# A nanobody against Zymomonas mobilis gluconolactonase

A lone tryptophan stands among the largely polar and charged loops of this site on gluconolactonase (gnl) from Zymomonas mobilis subsp. mobilis. The binder is a nanobody (VHH). All structures and outcomes here are computed predictions, untested by experiment.

Target sequence: NGSTIGKITKFSPRLDAILDVSTPIEVIASDIQWSEGPVWVKNGNFLLFSDPPANIMRKWTPDAGVSIFLKPSGHAEPIPAGQFREPGSNGMKVGPDGKIWVADSGTRAIMKVDPVTRQRSVVVDNYKGKRFNSPNDLFFSKSGAVYFTDPPYGLTNLDESDIKEMNYNGVFRLSPDGRLDLIEAGLSRPNGLALSPDETKLYVSNSDRASPNIWVYSLDSNGLPTSRTLLRNFRKEYFDQGLAGLPDGMNIDKQGNLFASAPGGIYIFAPDGECLGLISGNPGQPLSNCCFGEKGQTLFISASHNVVRVRTKTFG

Starting nanobody: QVQLQESGGGLVQPGSSLRLSCAASGFTFSSYWMHWVRQAPGKGPEWVSSISYSGSTTNYATSVKGRFSISRDNPSKTLYLQMNSLRPEDSAVYYCARESGYDRFEEGSYTFDYRGQGTQVTVSS

Predicted structure:
């Protein structure tokens, strides 16, 4: 702690409006089994992040460092033998109700957690009577709808899990009135997602090394996809360059710049799709997800056994 | 150059204890998660245990949890595995390994860029 990792690479002078390439990538937490799903809780000024294989949700503040916020964060103990690769929580966001909404891989549900009492409750755990696989990440619209992804990463044997009830890995939209729509069923490994600030676009990552893509869905006025286009394929980065990671978590700043995990680190894309830069960990160190926090100019990044932060010029 | 050298193996009876050591050199030992991996004859490698940079977080395979204890001494660049209540199925060559990554997506397993030559543990009556 107090140390730095990695480097920032500039691909376009447009990156200069977003961050300085000499800005350190500062380590704020170490000794994490696997960091995921960071979320900044403004009311109280702290970071939460998931440790899915450890089944722990961890809290960080600058004064106290890392502590346990919830254990278990996901599936109740004891964990059924042989059923779960990752029994814990994963992606998290602060919802319109001020609670922490959680893509809970081990509980196989979207859950919410009261940040004061730490009580957990189920928001939704099935679609048309079939249990979700292991929800991974989520993102809110301004109206309070939540988009989330349901890959099999929490389940032993993935698509071949003995407890998997769906024959697909879905992307879902839950409206504020409780309507649940399956909006995409054809991705092999849907993972991270984000909305453009005007909510005309939904970005979705696919973590499959055979199709390591970030997709952009055009949305209609009801928040439902009408078409999709490829933002970027990462096969060259993964196979030819051997870079760590696959398309994973993402977040977006107020100008619509996308901060997206993929082989090599967190890529920064302008709203027009131009790739502006890359935040990398040490060689072999994946950066899985990110969130903006503090006063909006700190990007927190889950970096395998670490959590790191980068100061930005842009606001999240 | 990176070197890892295991020692402390031997032939013991069931229920015995052994302490394995791994001397590391040629890299900043305290900057890496370290692991023990074992391989029995005719089987693939089996992950046994891991330990964080500082030693504050440890993890164990279900087959050894409660019986084995991993530790490290960063000033001496040494990794340890205390093995208690040994069973015949613990017989294997034990390797210490330096973590290079983790494939969370498809394989769900740690990757290692270096390991030592191993030390043989044989548990028989």
């Amino acid at each position: 702690n107090g140390s730095t990792i990695g480097k920032i690479t500039k691909f376009s002078p447009r990156l200069d409006a977003i961050l300085d390439v000499s800005t350190p990538i500062e380590v704020i937490a170490s000794d994490i089994q696997w960091s995921e799903g960071p979320v900044w809780v403004k009311n109280g000024n702290f970071l939460l992040f998931s440790d899915p294989p450890a089944n722990i949700m961890r809290k960080w503040t600058p004064d106290a460092g890392v502590s346990i916020f919830l254990k278990p964060s996901g599936h109740a103990e004891p964990i059924p033998a042989g059923q779960f690769r990752e029994p814990g929580s994963n992606g998290m966001k602060v919802g319109p109700d001020g609670k922490i909404w959680v893509a809970d891989s081990g509980t196989r549900a979207i859950m919410k957690v009261d940040p004061v009492t730490r009580q957990r409750s189920v928001v939704v755990d099935n679609y048309k009577g079939k249990r979700f696989n292991s929800p991974n990440d989520l993102f809110f619209s301004k109206s309070g709808a939540v988009y989330f992804t349901d890959p099999p990463y929490g389940l032993t044997n993935l698509d071949e899990s003995d407890i998997k009830e769906m024959n697909y890995n879905g992307v879902f939209r839950l409206s504020p009135d409780g309507r649940l729509d399956l909006i995409e069923a054809g991705l092999s490994r849907p993972n991270g997602l984000a909305l453009s600030p005007d909510e005309t676009k939904l970005y979705v990552s696919n973590s499959d090394r055979a199709s390591p893509n970030i997709w952009v869905y055009s949305l209609d006025s009801n928040g439902l996809p009408t078409s999709r286009t490829l933002l970027r394929n990462f096969r060259k980065e993964y196979f030819d360059q051997g870079l760590a990671g696959l398309p994973d978590g993402m977040n977006i700043d107020k100008q619509g710049n996308l901060f997206a995990s993929a082989p090599g680190g967190i890529y920064i894309f302008a709203p027009d799709g131009e790739c502006l830069g890359l935040i990398s960990g040490n060689p072999g160190q994946p950066l899985s997800n990110c969130c903006f926090g503090e006063k909006g100019q700190t990007l927190f990044i889950s970096a395998s056994h670490n959590v790191v932060r980068v100061r930005t010029k842009t606001f999240g | 150059q990176v070197q890892l050298q295991e020692s402390g193996g031997g032939l013991v009876q069931p229920g015995s204890s052994l302490r394995l050591s791994c001397a590391a050199s040629g890299f900043t030992f305290s900057s890496y998660w370290m692991h023990w991996v074992r391989q029995a004859p005719g089987k693939g490698p089996e992950w046994v245990s891991s330990i964080s940079y500082s030693g504050s977080t440890t993890n164990y395979a279900t087959s050894v949890k409660g019986r084995f204890s991993i530790s490290r001494d960063n000033p001496s660049k040494t990794l340890y595995l205390q093995m208690n209540s040994l069973r015949p199925e613990d017989s294997a060559v034990y390797y210490c390994a330096r973590e290079s990554g983790y494939d969370r997506f498809e394989e769900g397993s740690y990757t290692f860029d270096y390991r030592g030559q191993g030390t043989q543990v044989t548990v028989s009556s």

Numbering is sequential along each chain and follows no antibody scheme. At the start, the binder's Trp33 (CDR1) and CDR2 meet the target around Asp31 and His305. In CDR3, Tyr102 and Arg104 lean on the site's tryptophan, Trp34, while Phe105 occupies a pocket lined by target Tyr153 and Leu246.

## The Asp31 loop and the CDR3 pocket

The first variant puts glutamine in place of Trp33, histidine in place of Ser52 and methionine in place of Tyr102. Predicted affinity decreases sharply. The old tryptophan covers target Asp31, Ile32, Gln33 and His305, the serine hydrogen-bonds to Asp31, and the tyrosine rests on Trp34. The variant has no reliable placement. Losing two aromatic rings is a plausible cause, but no single edit can be blamed.

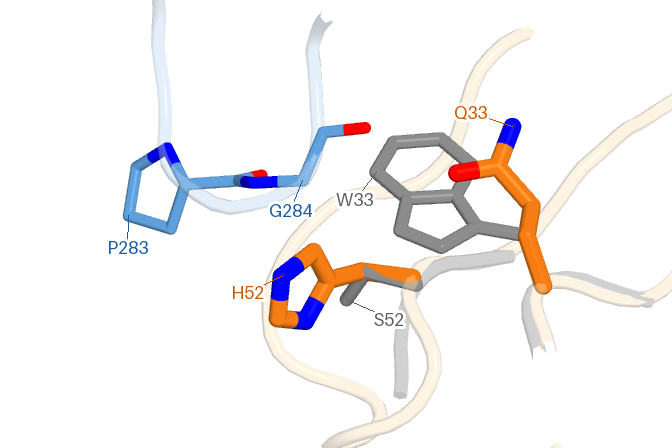
Glutamine in place of Trp33 and histidine in place of Ser52 near target Pro283 and Gly284, with the old binder overlaid on the new pose (old side chains gray, new orange, target blue). Throughout, dashed lines are the polar contacts of just the one model drawn; a bond that most other predictions lack is treated as absent in the text.

Next come tyrosine in place of Trp33, lysine in place of Ser56, histidine in place of Thr57 and isoleucine in place of Glu106. The calculation strongly disfavors them. In the starting design, Thr57 hydrogen-bonds to the backbone of target Asp31, Ser56 grazes that residue, and Glu106 pairs with target Arg189. The new pose is too uncertain to show what replaces these contacts or the tryptophan's.

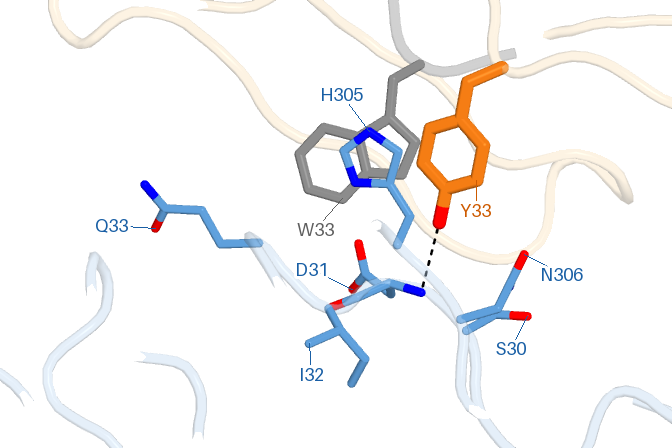
Tyrosine in place of Trp33, with target Asp31, Ile32, Gln33 and His305.

Valine in place of Ser50, serine in place of Thr57, tyrosine in place of Phe105 and leucine in place of Glu107 are together predicted to improve binding slightly. Tyr105 keeps the ring's pocket contacts and adds a hydrogen bond to target Asp248, which also gains a salt bridge from binder Arg104. Binder Asn59 and Tyr110 now bond to target Gln33, while position 50 stays out of contact. These gains may just outweigh the loss of Thr57's hydrogen bond and Glu107's salt bridge to target Arg209. The variant becomes the running best.

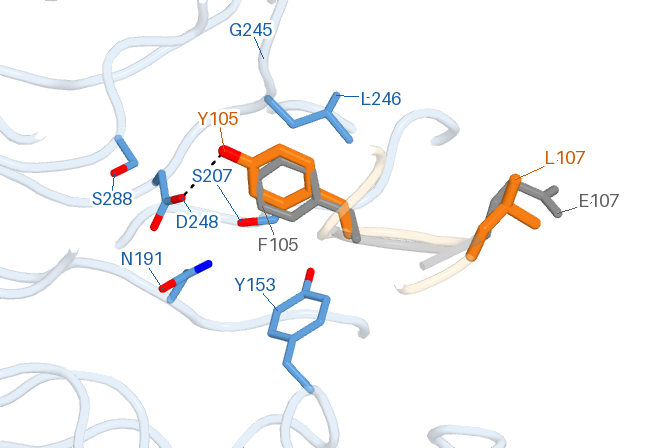
Tyrosine in place of Phe105 and leucine in place of Glu107, with target Tyr153, Ser207, Leu246 and Asp248.

## Around target Gln33 and Trp34

With tyrosine in place of Trp33, isoleucine in place of Val50 and serine in place of Leu107, predicted affinity decreases steeply. Tyr33 hydrogen-bonds to the backbone of target Ile32, but lacks the tryptophan's packing against Ile32 and Gln33. Ile50 brushes target Gln33, and position 107 stays in faint contact with target Arg85. The smaller ring is the likeliest cause, though it is not tested alone.

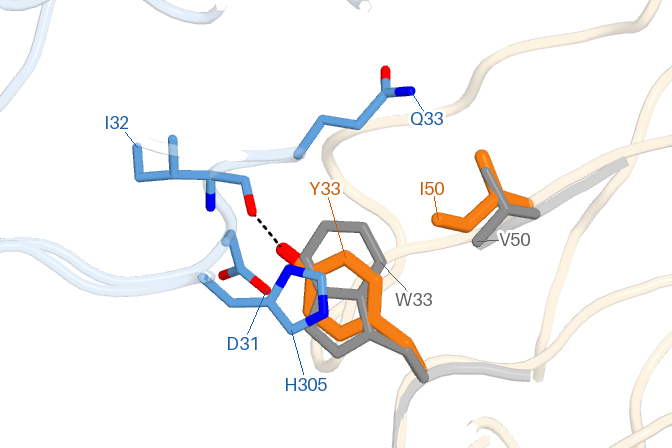
Tyrosine in place of Trp33 and isoleucine in place of Val50, beside target Asp31, Ile32, Gln33 and His305.

A CDR3 variant carries histidine in place of Tyr102, leucine in place of Arg104 and arginine in place of Glu106. It is predicted to impair binding severely. Arg104 forms salt bridges with target Glu36, Glu86 and Asp248, which leucine cannot do. The other edits shrink the ring on target Trp34 and put a positive charge where glutamate meets target Arg209. Any of these could contribute, and no trustworthy pose emerges to separate them.

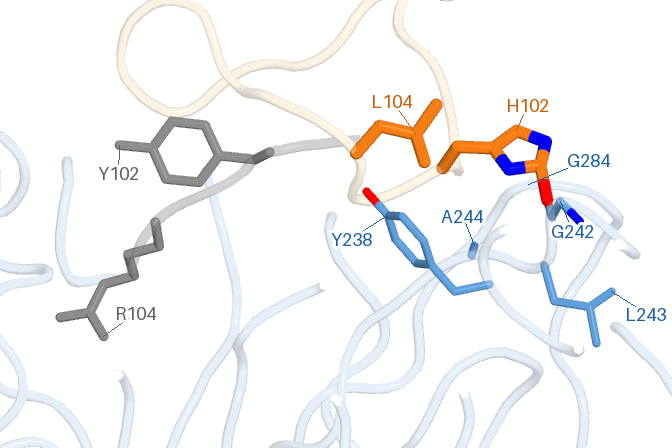
Leucine in place of Arg104 and histidine in place of Tyr102 near target Tyr238 and Leu243, with the old binder overlaid on the new pose.

Another variant combines isoleucine in place of Val50, arginine in place of Tyr102 and serine in place of Leu107. Predicted affinity probably decreases, and the running best stands. Ile50 settles against target Gln33, and Ser107 makes no lasting contact. Position 102 leaves target Trp34 for a hydrogen bond to the backbone of Tyr238. Binder Arg104 loses its bridge to target Asp248 and nears the like-charged Arg85, suggesting a less well seated CDR3.

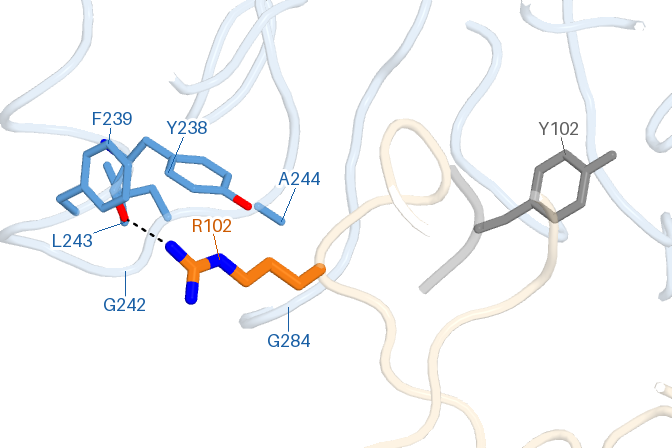
Arginine in place of Tyr102 near target Tyr238, Phe239 and Leu243, with the old binder overlaid on the new pose.

## The framework and the rim of the site

Isoleucine in place of Val50, isoleucine in place of Thr62 and serine in place of Leu107 are strongly favored by the calculation, and all enter the running best. Ile50 reaches target Gln33, and framework Ile62 makes a new nonpolar contact with target Ile79 and Ala81. Neither old side chain touches the target steadily. Ser107, like the leucine, only skims target Arg85. Both earlier variants with Ile50 and Ser107 fare worse, which casts suspicion on their Tyr33 and Arg102, although they also lack Ile62.

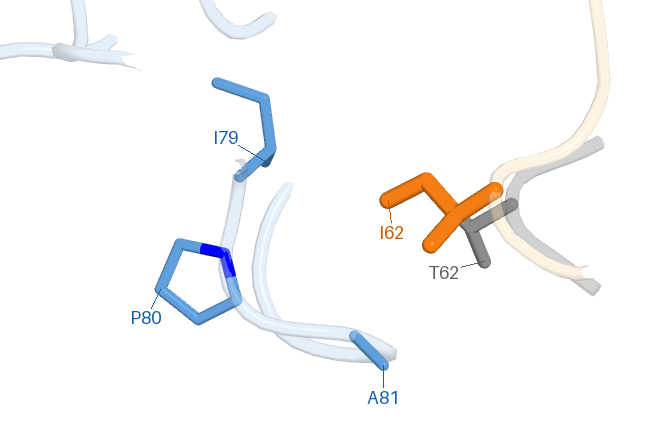
Isoleucine in place of Thr62, facing target Ile79, Pro80 and Ala81.

Glutamate in place of Ser56, with threonine in place of Ile62, leaves predicted affinity about the same, and neither is kept. Glu56 brings a negative charge near target Asp31, and Thr62 retains only glancing contact with target Ile79 and Ala81. Since neither edit obviously compensates for the other, Ile62's packing seems unlikely to explain the preceding gain by itself.

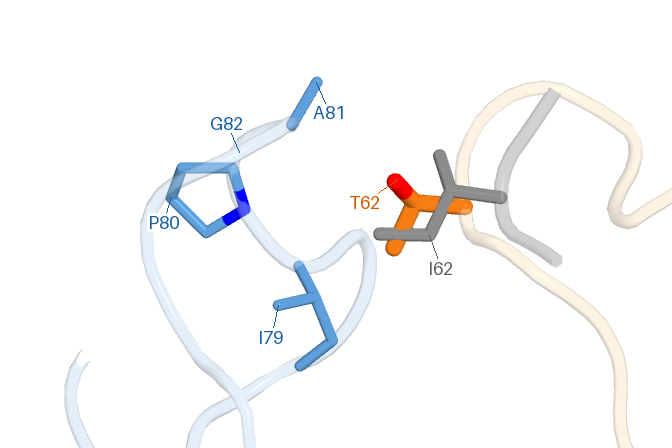
Threonine in place of Ile62, beside target Ile79 through Gly82.

Threonine in place of Ile62 is then paired with leucine in place of Glu106. The calculation shows no real preference, so the running best stays. The framework contact fades again. Leu106 lies against target Arg209 as the glutamate does, without a like charge near target Asp208. With both charges close by, an acid here may gain about as much as it costs.

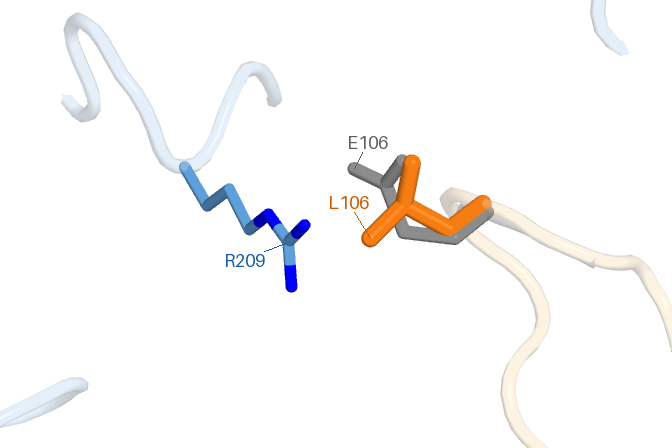
Leucine in place of Glu106, next to target Arg209.

## CDR2 beside target Asp31

Given arginine in place of Tyr53 and threonine in place of Ser57, predicted affinity increases slightly, and both edits are carried forward. Tyr53 packs against target Ser30 and bonds through its backbone to Asp31, whereas Arg53 hardly touches that aspartate. Thr57 keeps the serine's hydrogen bond to the Asp31 backbone. The contacts do not explain the gain.

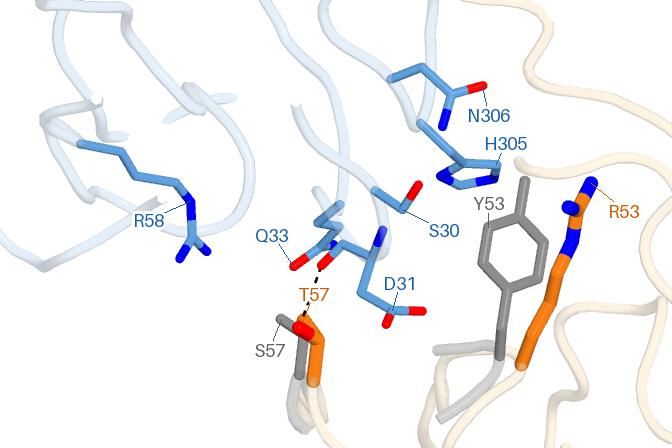
Arginine in place of Tyr53 and threonine in place of Ser57, with target Ser30, Asp31, Gln33 and His305.

The next variant has tyrosine in place of Thr57, threonine in place of Ile62 and serine in place of Gly101. Predicted binding is essentially unchanged, and the edits are dropped. Tyr57 trades the backbone bond for packing against target Asp31, Gln33 and Ala54 and a hydrogen bond to Gln33. This may be offset as binder Asn59 loses its packing on Gln33 and binder Glu106 its bridge to target Arg209. Thr62 only grazes target Ile79, and position 101 remains out of contact.

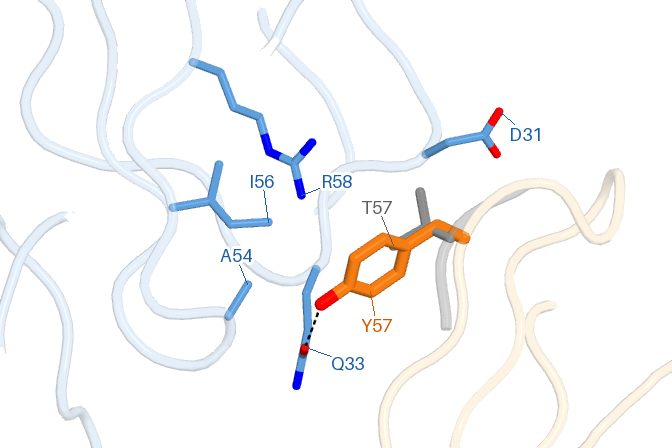
Tyrosine in place of Thr57, among target Asp31, Gln33 and Ala54.

Serine in place of Thr57, threonine in place of Ile62 and tyrosine in place of Gly101 are neither favored nor disfavored by the calculation, so the running best holds. Serine preserves the bond to the backbone of target Asp31, and even a large ring at 101 finds no steady partner. Looser contact at 62 and the loss of binder Arg104's packing on target Glu36 bring no evident net cost.

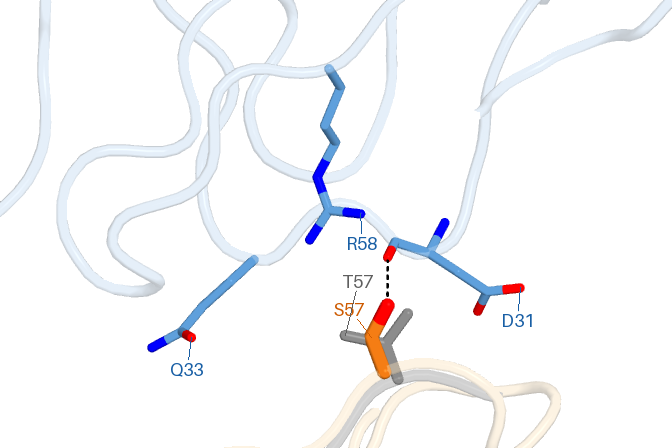
Serine in place of Thr57, with target Asp31, Gln33 and Arg58.

## The CDR3 tip

Glutamate in place of Ser107, as a single edit, is predicted to impair binding. Where serine only skims target Arg85, Glu107 makes a backbone hydrogen bond to it, but no salt bridge. Meanwhile binder Ser52 loses its bond to target Asp31, and binder Arg104 its bridge to target Asp248. The longer, charged residue may shift the nanobody away from more useful contacts, and serine stays.

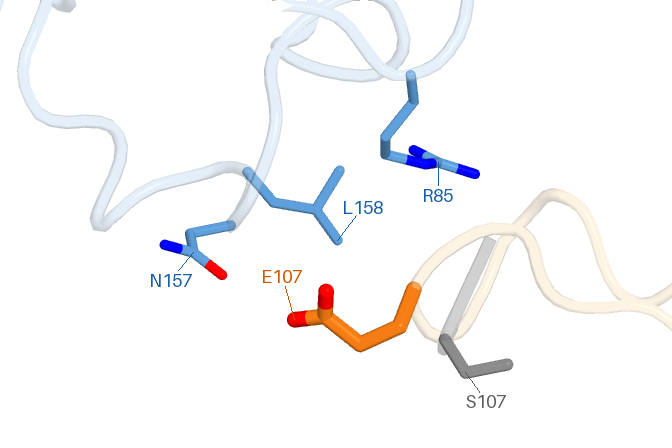
Glutamate in place of Ser107, near target Arg85, Asn157 and Leu158.

With serine in place of Tyr105, predicted affinity decreases greatly. The tyrosine fits among target Tyr153, Ser207, Gly245, Leu246 and Asp248 and hydrogen-bonds to the last, whereas serine rests only on Arg209. Binder Arg104 also loses its packing on target Trp34 and Glu36, while binder Asp103 picks up target Tyr238. The ring appears both to fill the pocket and to position the loop.

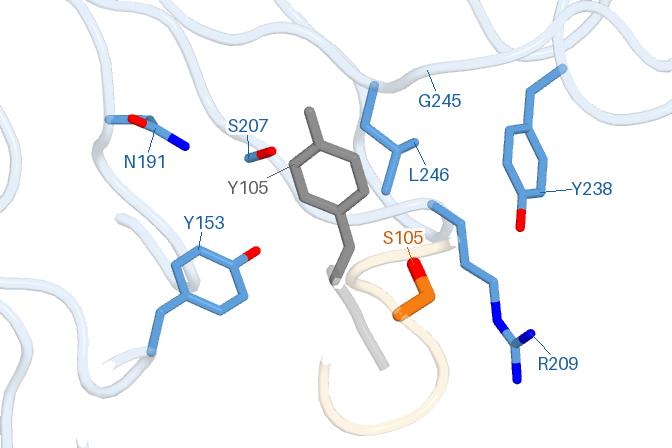
Serine in place of Tyr105, with target Tyr153, Ser207, Arg209 and Leu246.

## The whole interface

The overall best design differs from the start by Ile50, Arg53, Ile62, Tyr105 and Ser107. The calculation strongly favors it over the starting nanobody and models its interface with confidence.

Final nanobody: QVQLQESGGGLVQPGSSLRLSCAASGFTFSSYWMHWVRQAPGKGPEWVSIISRSGSTTNYAISVKGRFSISRDNPSKTLYLQMNSLRPEDSAVYYCARESGYDRYESGSYTFDYRGQGTQVTVSS

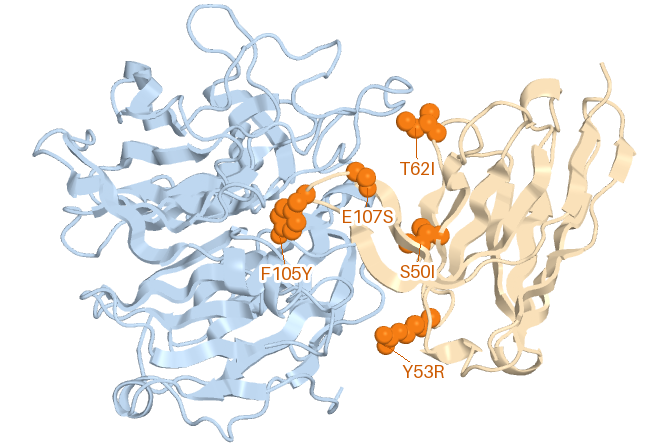
The final complex, with the target pale blue, the binder pale orange and side chains that differ from the start as orange spheres.

The predictions favor a binder anchored in two places. In CDR3, they favor an aromatic ring at 105, with tyrosine able to bond to target Asp248. Combined edits also point to arginine at 104 for target Glu36, Glu86 and Asp248, and tyrosine at 102 against target Trp34. At the loop holding target Asp31 and Gln33, the favored designs have tryptophan at 33, isoleucine at 50 and small hydroxyl side chains in CDR2. Binder positions 56, 57, 62, 101 and 106 each tolerate some change. The predictions argue against serine at 105, against glutamate rather than serine at 107 and, less directly, against shrinking Trp33, replacing Tyr102 or removing the charge of Arg104.